Engineer: What is the starting design, and how does it sit on its target?

Analyst: It is a 64-residue minibinder against a type II toxin-antitoxin system antitoxin of the MqsA family, from Bacillales. Every structure and effect here is a computed prediction, with no experiment to confirm it.

Engineer: These are the two chains.

Target: MMALTKVKYCDGCQKDVEAVIVERPATYTFKGETFELIERVLQCPYCREDLYDELLDSETMRILTKLYEERVGLSLEEIKSIRGQYGLSMDLFSRILGWSKATIARYETGKYIPDNSHMQVLKKLKEKPETIDEYFKLNMHKFNEKEKRKILVKLNSYDQNIVEKKSSKVNEYKL

Starting binder: MPPTMTLKELLMRNVNRFKKDKEREGKLSPELRAKIKALMKKIEDDDGDLSLLFAFIDLREFAR

Here is the predicted structure of the unmutated complex.
Amino acid sequence: MMALTKVKYCDGCQKDVEAVIVERPATYTFKGETFELIERVLQCPYCREDLYDELLDSETMRILTKLYEERVGLSLEEIKSIRGQYGLSMDLFSRILGWSKATIARYETGKYIPDNSHMQVLKKLKEKPETIDEYFKLNMHKFNEKEKRKILVKLNSYDQNIVEKKSSKVNEYKL
Amino acid sequence: MPPTMTLKELLMRNVNRFKKDKEREGKLSPELRAKIKALMKKIEDDDGDLSLLFAFIDLREFAR
């Protein structure tokens, strides 16, 4: 059983206290969303101020991140799969979307949450993968001729696979 | 009523308390102080981007 108290300095009391771990409901707002959760916090037993504890802070952050991913609808694995479906490198994928070359690599580490605009782009590519052609068209001027041909090979291979899969699925149902 | 707090408020408070803990431990180098100041500015300037949680985690790893 984990300890129910920790010795911590309380700024409000200006002394070390036997801080108490308290389980409580909490509501956090972020980017127009409201999240309700049960968290564990360290509290001063005298002034009742919340005190910082790295492990408990990490627990709250993990819960918030999971709730956010569930609400937004893109897990880390989904983000990786969105790029992976095209066979594009992280550098080319980011640049096709008009992002800095390191952007998708940061998201694929699991340490960074896409900003709202980037999240909407990723969600659109998940729903309508062919939309990447429009982004490439808009950003084509940023690539040299060798890069353009490499990208076109990758995107043409993807488009051909989509057509073949749709045809196979239709034939399967007719059987 | 459960308390309601923005992510910005939570992060700022925890970063401040992390700073004070390091100061008491004698581990608040000038480099760490500068990184904390930069993170606090990002938190103040942003609309509560969750990536700031990971920036704080990276800062804690640096300070170890």

Which parts meet?

Analyst: Binder M5 and L7 form backbone hydrogen bonds along the target strand carrying T27 and T29. The binder's first helix runs past target Y28, M61 and Y52, with salt bridges to K8, D11 and D50. Its third helix stretches from target F30, Y68 and I113 to the acidic E54 and D57.

Engineer: With that design as the incumbent, what does G48V+L50D do?

Analyst: It scores below the incumbent and yields no reliable pose. Binder G48, in a loop, only grazed target F30 and K31, but L50, in the third helix, nestled against target F30, Y68 and I113. A charge probably suits that greasy patch poorly, though the valine could also contribute.

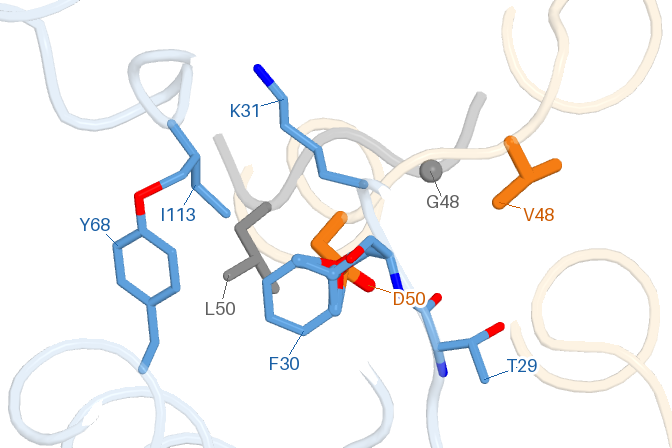
G48V+L50D near target F30, K31, Y68 and I113, with old side chains gray, new ones orange and target residues blue. The close-ups each come from a single predicted structure, whose polar contacts are dashed; the description keeps to bonds found in a majority of the models.

Engineer: What about M5G, in the opening loop?

Analyst: Computed binding is about unchanged. Glycine gives up methionine's contact with target Y28 but keeps the hydrogen bonds to T27 and T29, suggesting that the backbone does the important work here.

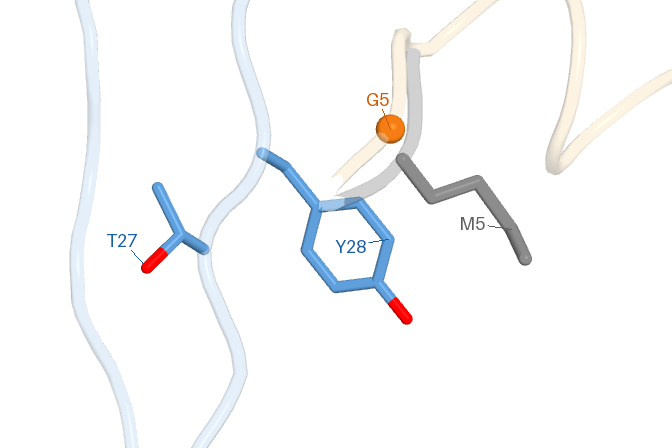
M5G beside target T27 and Y28.

Engineer: And T4I+L50M?

Analyst: It ranks about level, so the incumbent stays. Binder I4 touches target T29 as well as T27. Binder M50 keeps target F30 and Y68 while trading I113 for T65, so a flexible nonpolar chain seems acceptable in that patch.

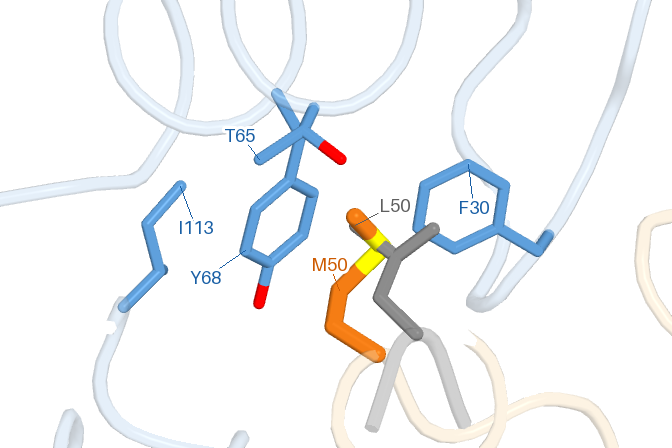
L50M among target F30, T65, Y68 and I113.

Engineer: How does F18L fare in the first helix?

Analyst: It is predicted to weaken binding. Binder F18 lay against target Y52, and with leucine the model cannot place the binder confidently. The tyrosine may need the broad face of a ring as its partner.

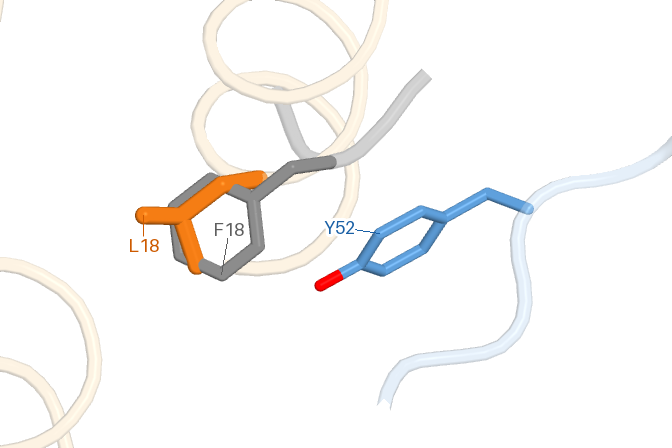
F18L next to target Y52.

Engineer: What happens when K20E reverses a charge?

Analyst: Predicted affinity hardly moves, and the incumbent stands. Binder K20 formed a salt bridge with target D11, and glutamate now puts a like charge nearby. That pairing apparently matters little, perhaps because water screens it.

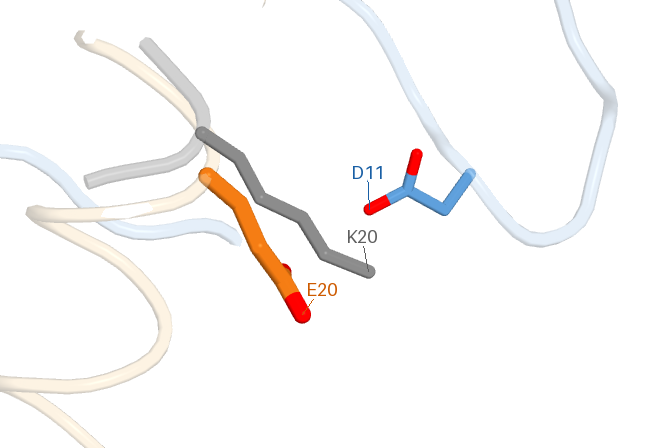
K20E near target D11.

Engineer: And R17I, on the same helix?

Analyst: Computed binding goes down, with no dependable pose. Binder R17 hydrogen-bonded to the backbone of target D50 and rested against D50 and Y52. Isoleucine has neither the reach nor a side-chain donor, which may explain the drop.

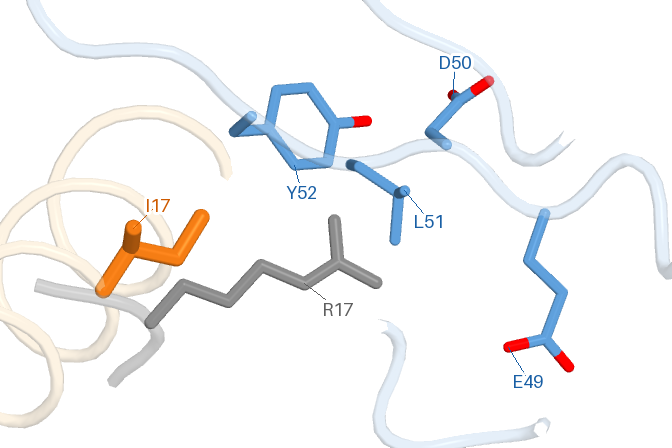
R17I by target D50, L51 and Y52.

Engineer: What comes of R24G+L50I?

Analyst: The variant ranks lower, and its placement is uncertain. Glycine removes the binder side chain that leaned on target Y9 and paired with D11. Isoleucine changes the shape offered to target F30, Y68 and I113. Either mutation could be responsible.

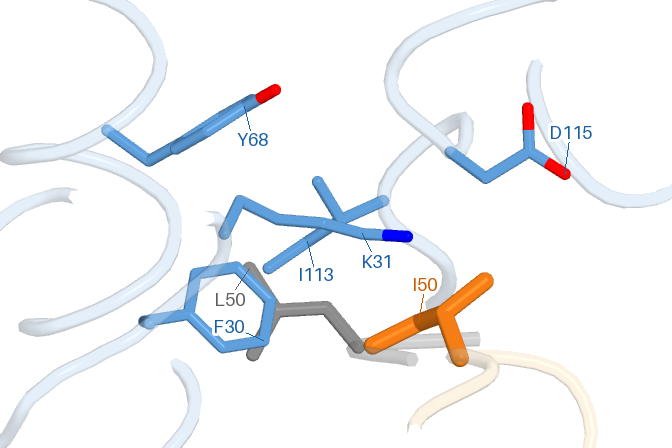
L50I near target F30, Y68 and I113.

Engineer: How about R13Y?

Analyst: Predicted affinity decreases sharply, and no trustworthy pose emerges. Binder R13 formed a salt bridge with target D50, despite lying near the positive target R24. Tyrosine cannot supply that charge, and its ring may fit badly, but without a pose the cause stays open.

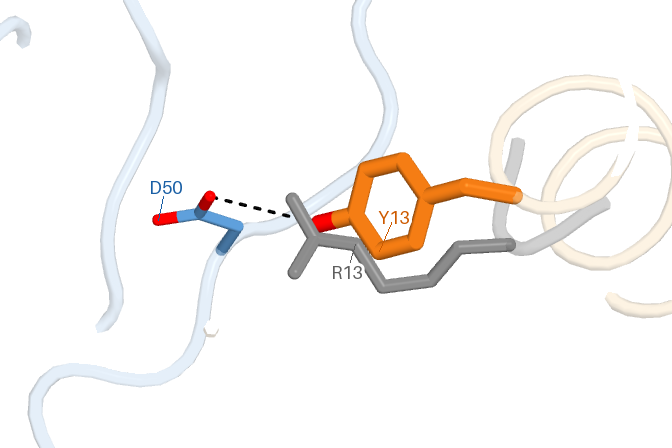
R13Y beside target D50.

Engineer: What does R64K do at the binder's tail?

Analyst: It scores about the same, and is not kept. Lysine preserves the salt bridge to target E54, so either positive side chain seems to serve.

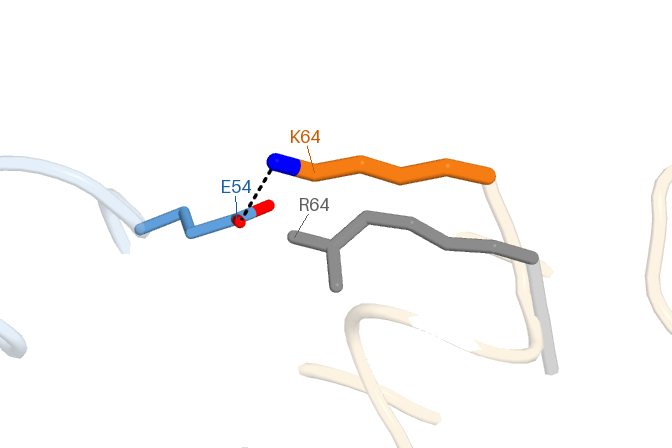
R64K next to target E54.

Engineer: And L10K, in the first helix?

Analyst: It is predicted to strengthen binding and becomes the incumbent. Leucine touched target Y28 and M61. Lysine still lies along Y28, and adds a hydrogen bond to it and a salt bridge to target E39, while binder I57 picks up M61. A long chain with a charged tip plausibly suits this meeting of aromatic and acidic surfaces.

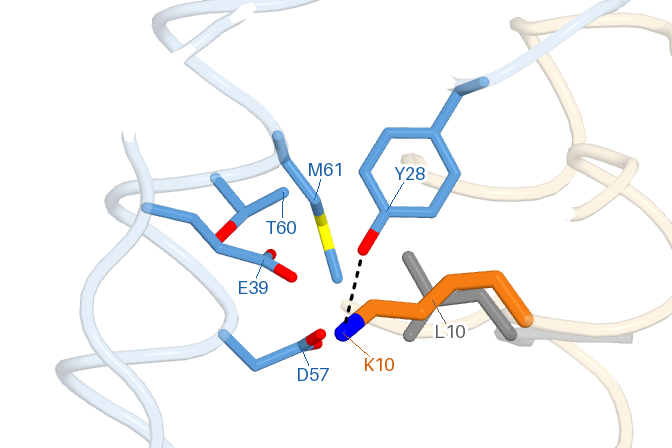
L10K among target Y28, E39, D57 and M61.

Engineer: On that background, what does D49E+L50I do?

Analyst: It scores far below the incumbent. Binder residue 49 leaves target K31 for a salt bridge with R106, close to the like-charged D115. Binder residue 50 leaves target F30, Y68 and I113 for Y112, and K10 loses target E39. The shifted pose may cost more than the new bridge repays, though neither mutation can be singled out.

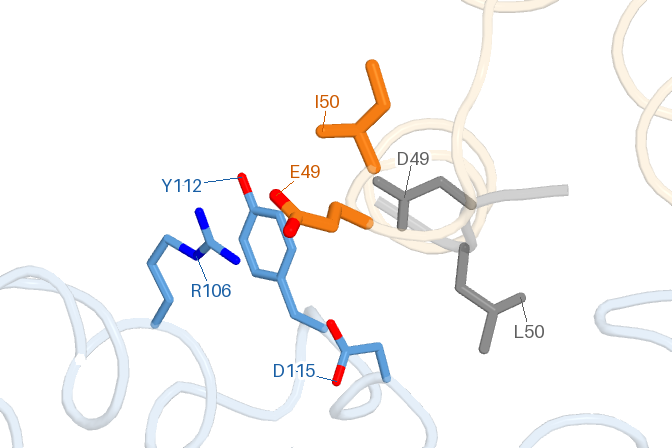
D49E+L50I near target R106, Y112 and D115, with the old binder laid onto the new pose.

Engineer: What about M1N+R60M?

Analyst: Computed binding goes up by a large margin, making this the incumbent. Binder residue 1 has no lasting target contact before or after. In the third helix, R60 hydrogen-bonded to target Y52 and S58 and paired with D57; methionine instead fits against Y52, E54, D57 and S58. Binder L11 also regains target M61, while N14 loses Y52 and D57. Nonpolar packing at position 60 is the likelier cause, but the mutations are not tested separately.

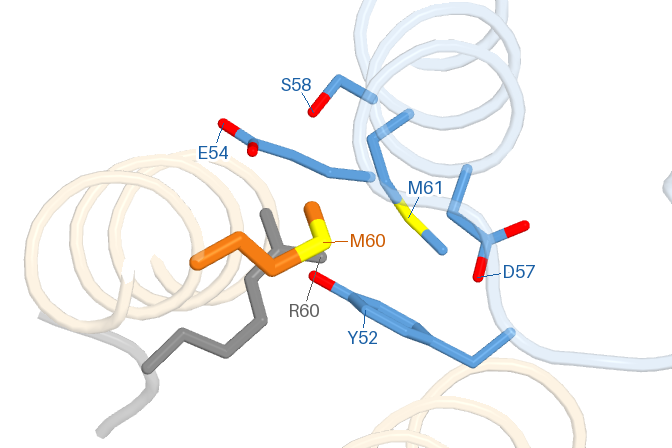
R60M among target Y52, E54, D57 and S58.

Engineer: How does S51F+I57M compare, both in the third helix?

Analyst: It ranks far lower. Binder S51 had no steady partner in the incumbent, and phenylalanine reaches target K111, Y112 and I113. Meanwhile, binder residue 57 loses its seat on target S58, M61 and R62, and L11 loses M61. The binder may be trading central packing for contacts at the edge.

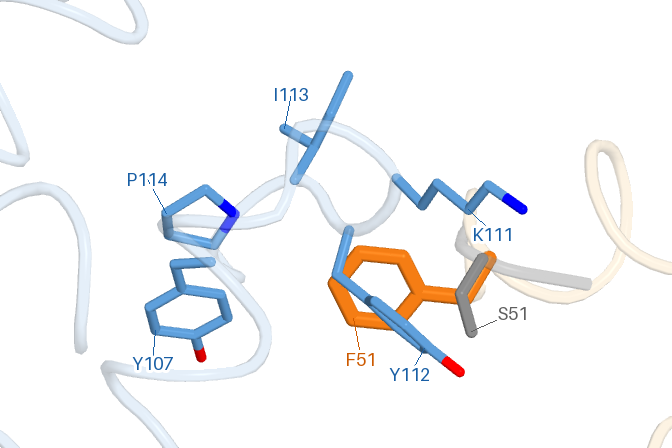
S51F near target K111, Y112 and I113, with the old binder laid onto the new pose.

Engineer: And D49E alone?

Analyst: Predicted affinity decreases steeply. The binder's loop aspartate only brushed target F30 and I113, and glutamate finds no regular partner. Binder K10 switches from target E39 to D57, and L11 loses M61. The local contacts don't explain so large a drop; the extra length may disturb how the neighbouring helix sits.

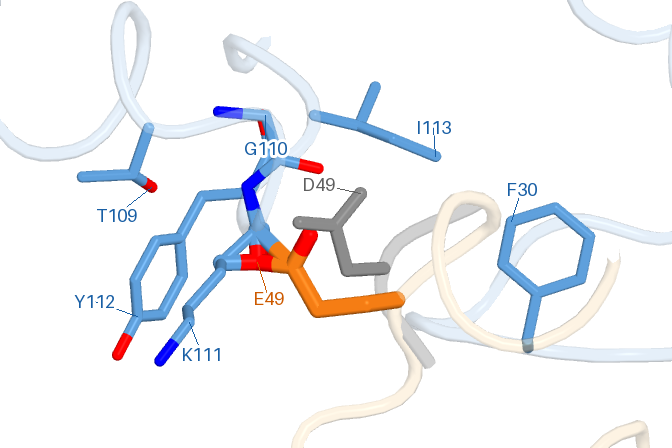
D49E near target F30, Y112 and I113.

Engineer: What does the binder mutation R24H do?

Analyst: Computed binding holds roughly steady, so the incumbent remains. Histidine stays against target Y9 without the salt bridge to D11, while binder R17 gains target Y52 and D57. The D11 pairing again looks dispensable.

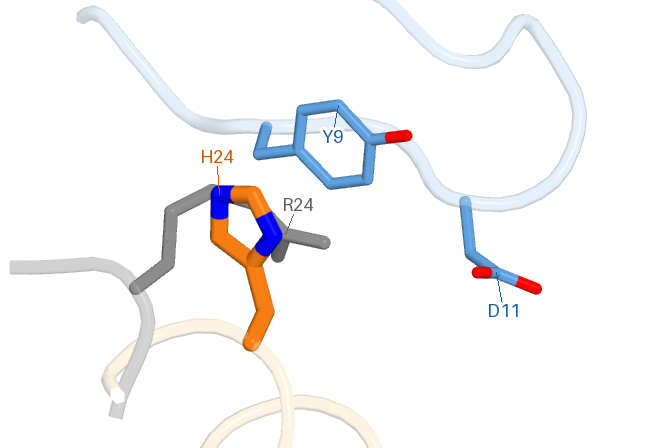
R24H beside target Y9 and D11.

Engineer: What about S51F by itself?

Analyst: It is predicted to weaken binding greatly. Where serine was free of the target, phenylalanine touches K111 and Y112 and gains a backbone hydrogen bond to K111. Yet binder F56 loses target M61, and M60 loses D57. The ring alone is enough for a large drop, perhaps by pulling the third helix out of position.

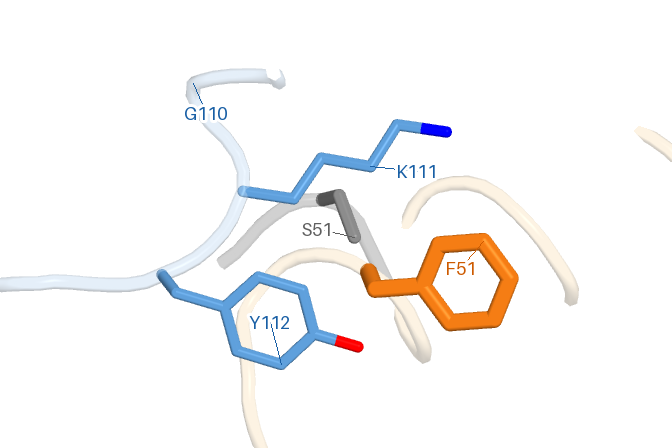
S51F by target G110, K111 and Y112.

Engineer: And P2S+I57M?

Analyst: This variant scores well below the incumbent, a large loss. Binder P2 rested on target P25, which serine scarcely reaches. Binder I57 fitted against target S58, M61 and R62, whereas methionine merely skims S58. Both positions lose packing, so the blame cannot be divided.

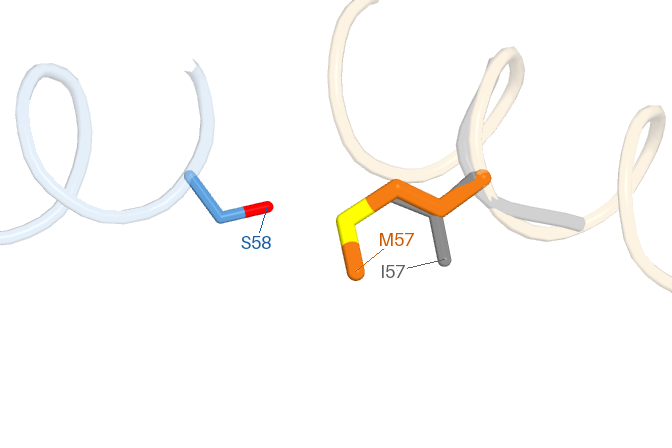
I57M near target S58, with the old binder laid onto the new pose.

Engineer: What does L7I+K10L do?

Analyst: It ranks about even and is not carried forward. Binder I7 keeps the backbone bond to target T29 and the contact with F30, and adds L64. Binder L10 gives up the polar links to target Y28 and E39 and returns to packing on Y28 and M61. Isoleucine may compensate, or lysine may matter less in this background.

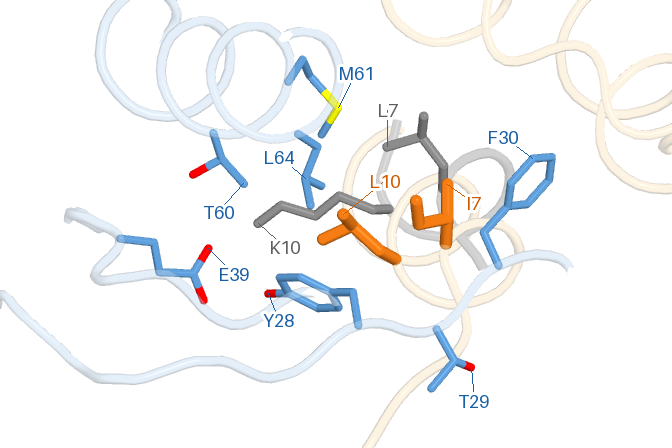
L7I+K10L among target Y28, T29, F30, E39, M61 and L64.

Engineer: Which design is best overall?

Analyst: The one carrying M1N+L10K+R60M, which scores far above the start and has a confidently predicted interface.

Final binder: NPPTMTLKEKLMRNVNRFKKDKEREGKLSPELRAKIKALMKKIEDDDGDLSLLFAFIDLMEFAR

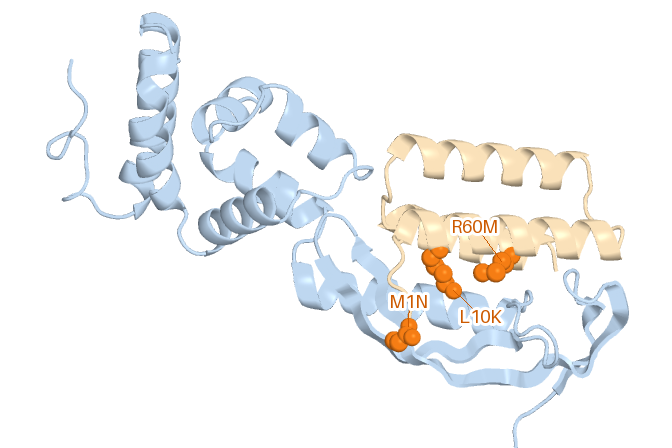
The whole final complex, with the target pale blue, the binder pale orange and the side chains that differ from the start as orange spheres.

Engineer: So what does this target want from a binder?

Analyst: The predictions favor backbone pairing from binder positions 5 and 7 to target T27 and T29, beside a largely nonpolar core. Binder L11, L53, F56 and I57 gather around target M61. Position 50 suits leucine or methionine against target F30 and Y68, and the best design lays M60 across target Y52, E54, D57 and S58.

On the first helix, they favor an aromatic at 18 for target Y52 and arginine at 17 near target D50. Arginine also beats tyrosine at 13, though it has no steady contact in the final pose. Lysine at 10 can reach target Y28 and E39, but leucine does about as well alongside I7. The charge pairs with target D11 look negotiable, and either arginine or lysine at 64 serves target E54.

They disfavor glutamate at binder position 49 and phenylalanine at 51, each costly alone. Aspartate or isoleucine at 50 and methionine at 57 are suspect, though seen only in combinations. Above all, they favor keeping the packing around target M61 and F30 over reaching for new contacts near K111 and Y112.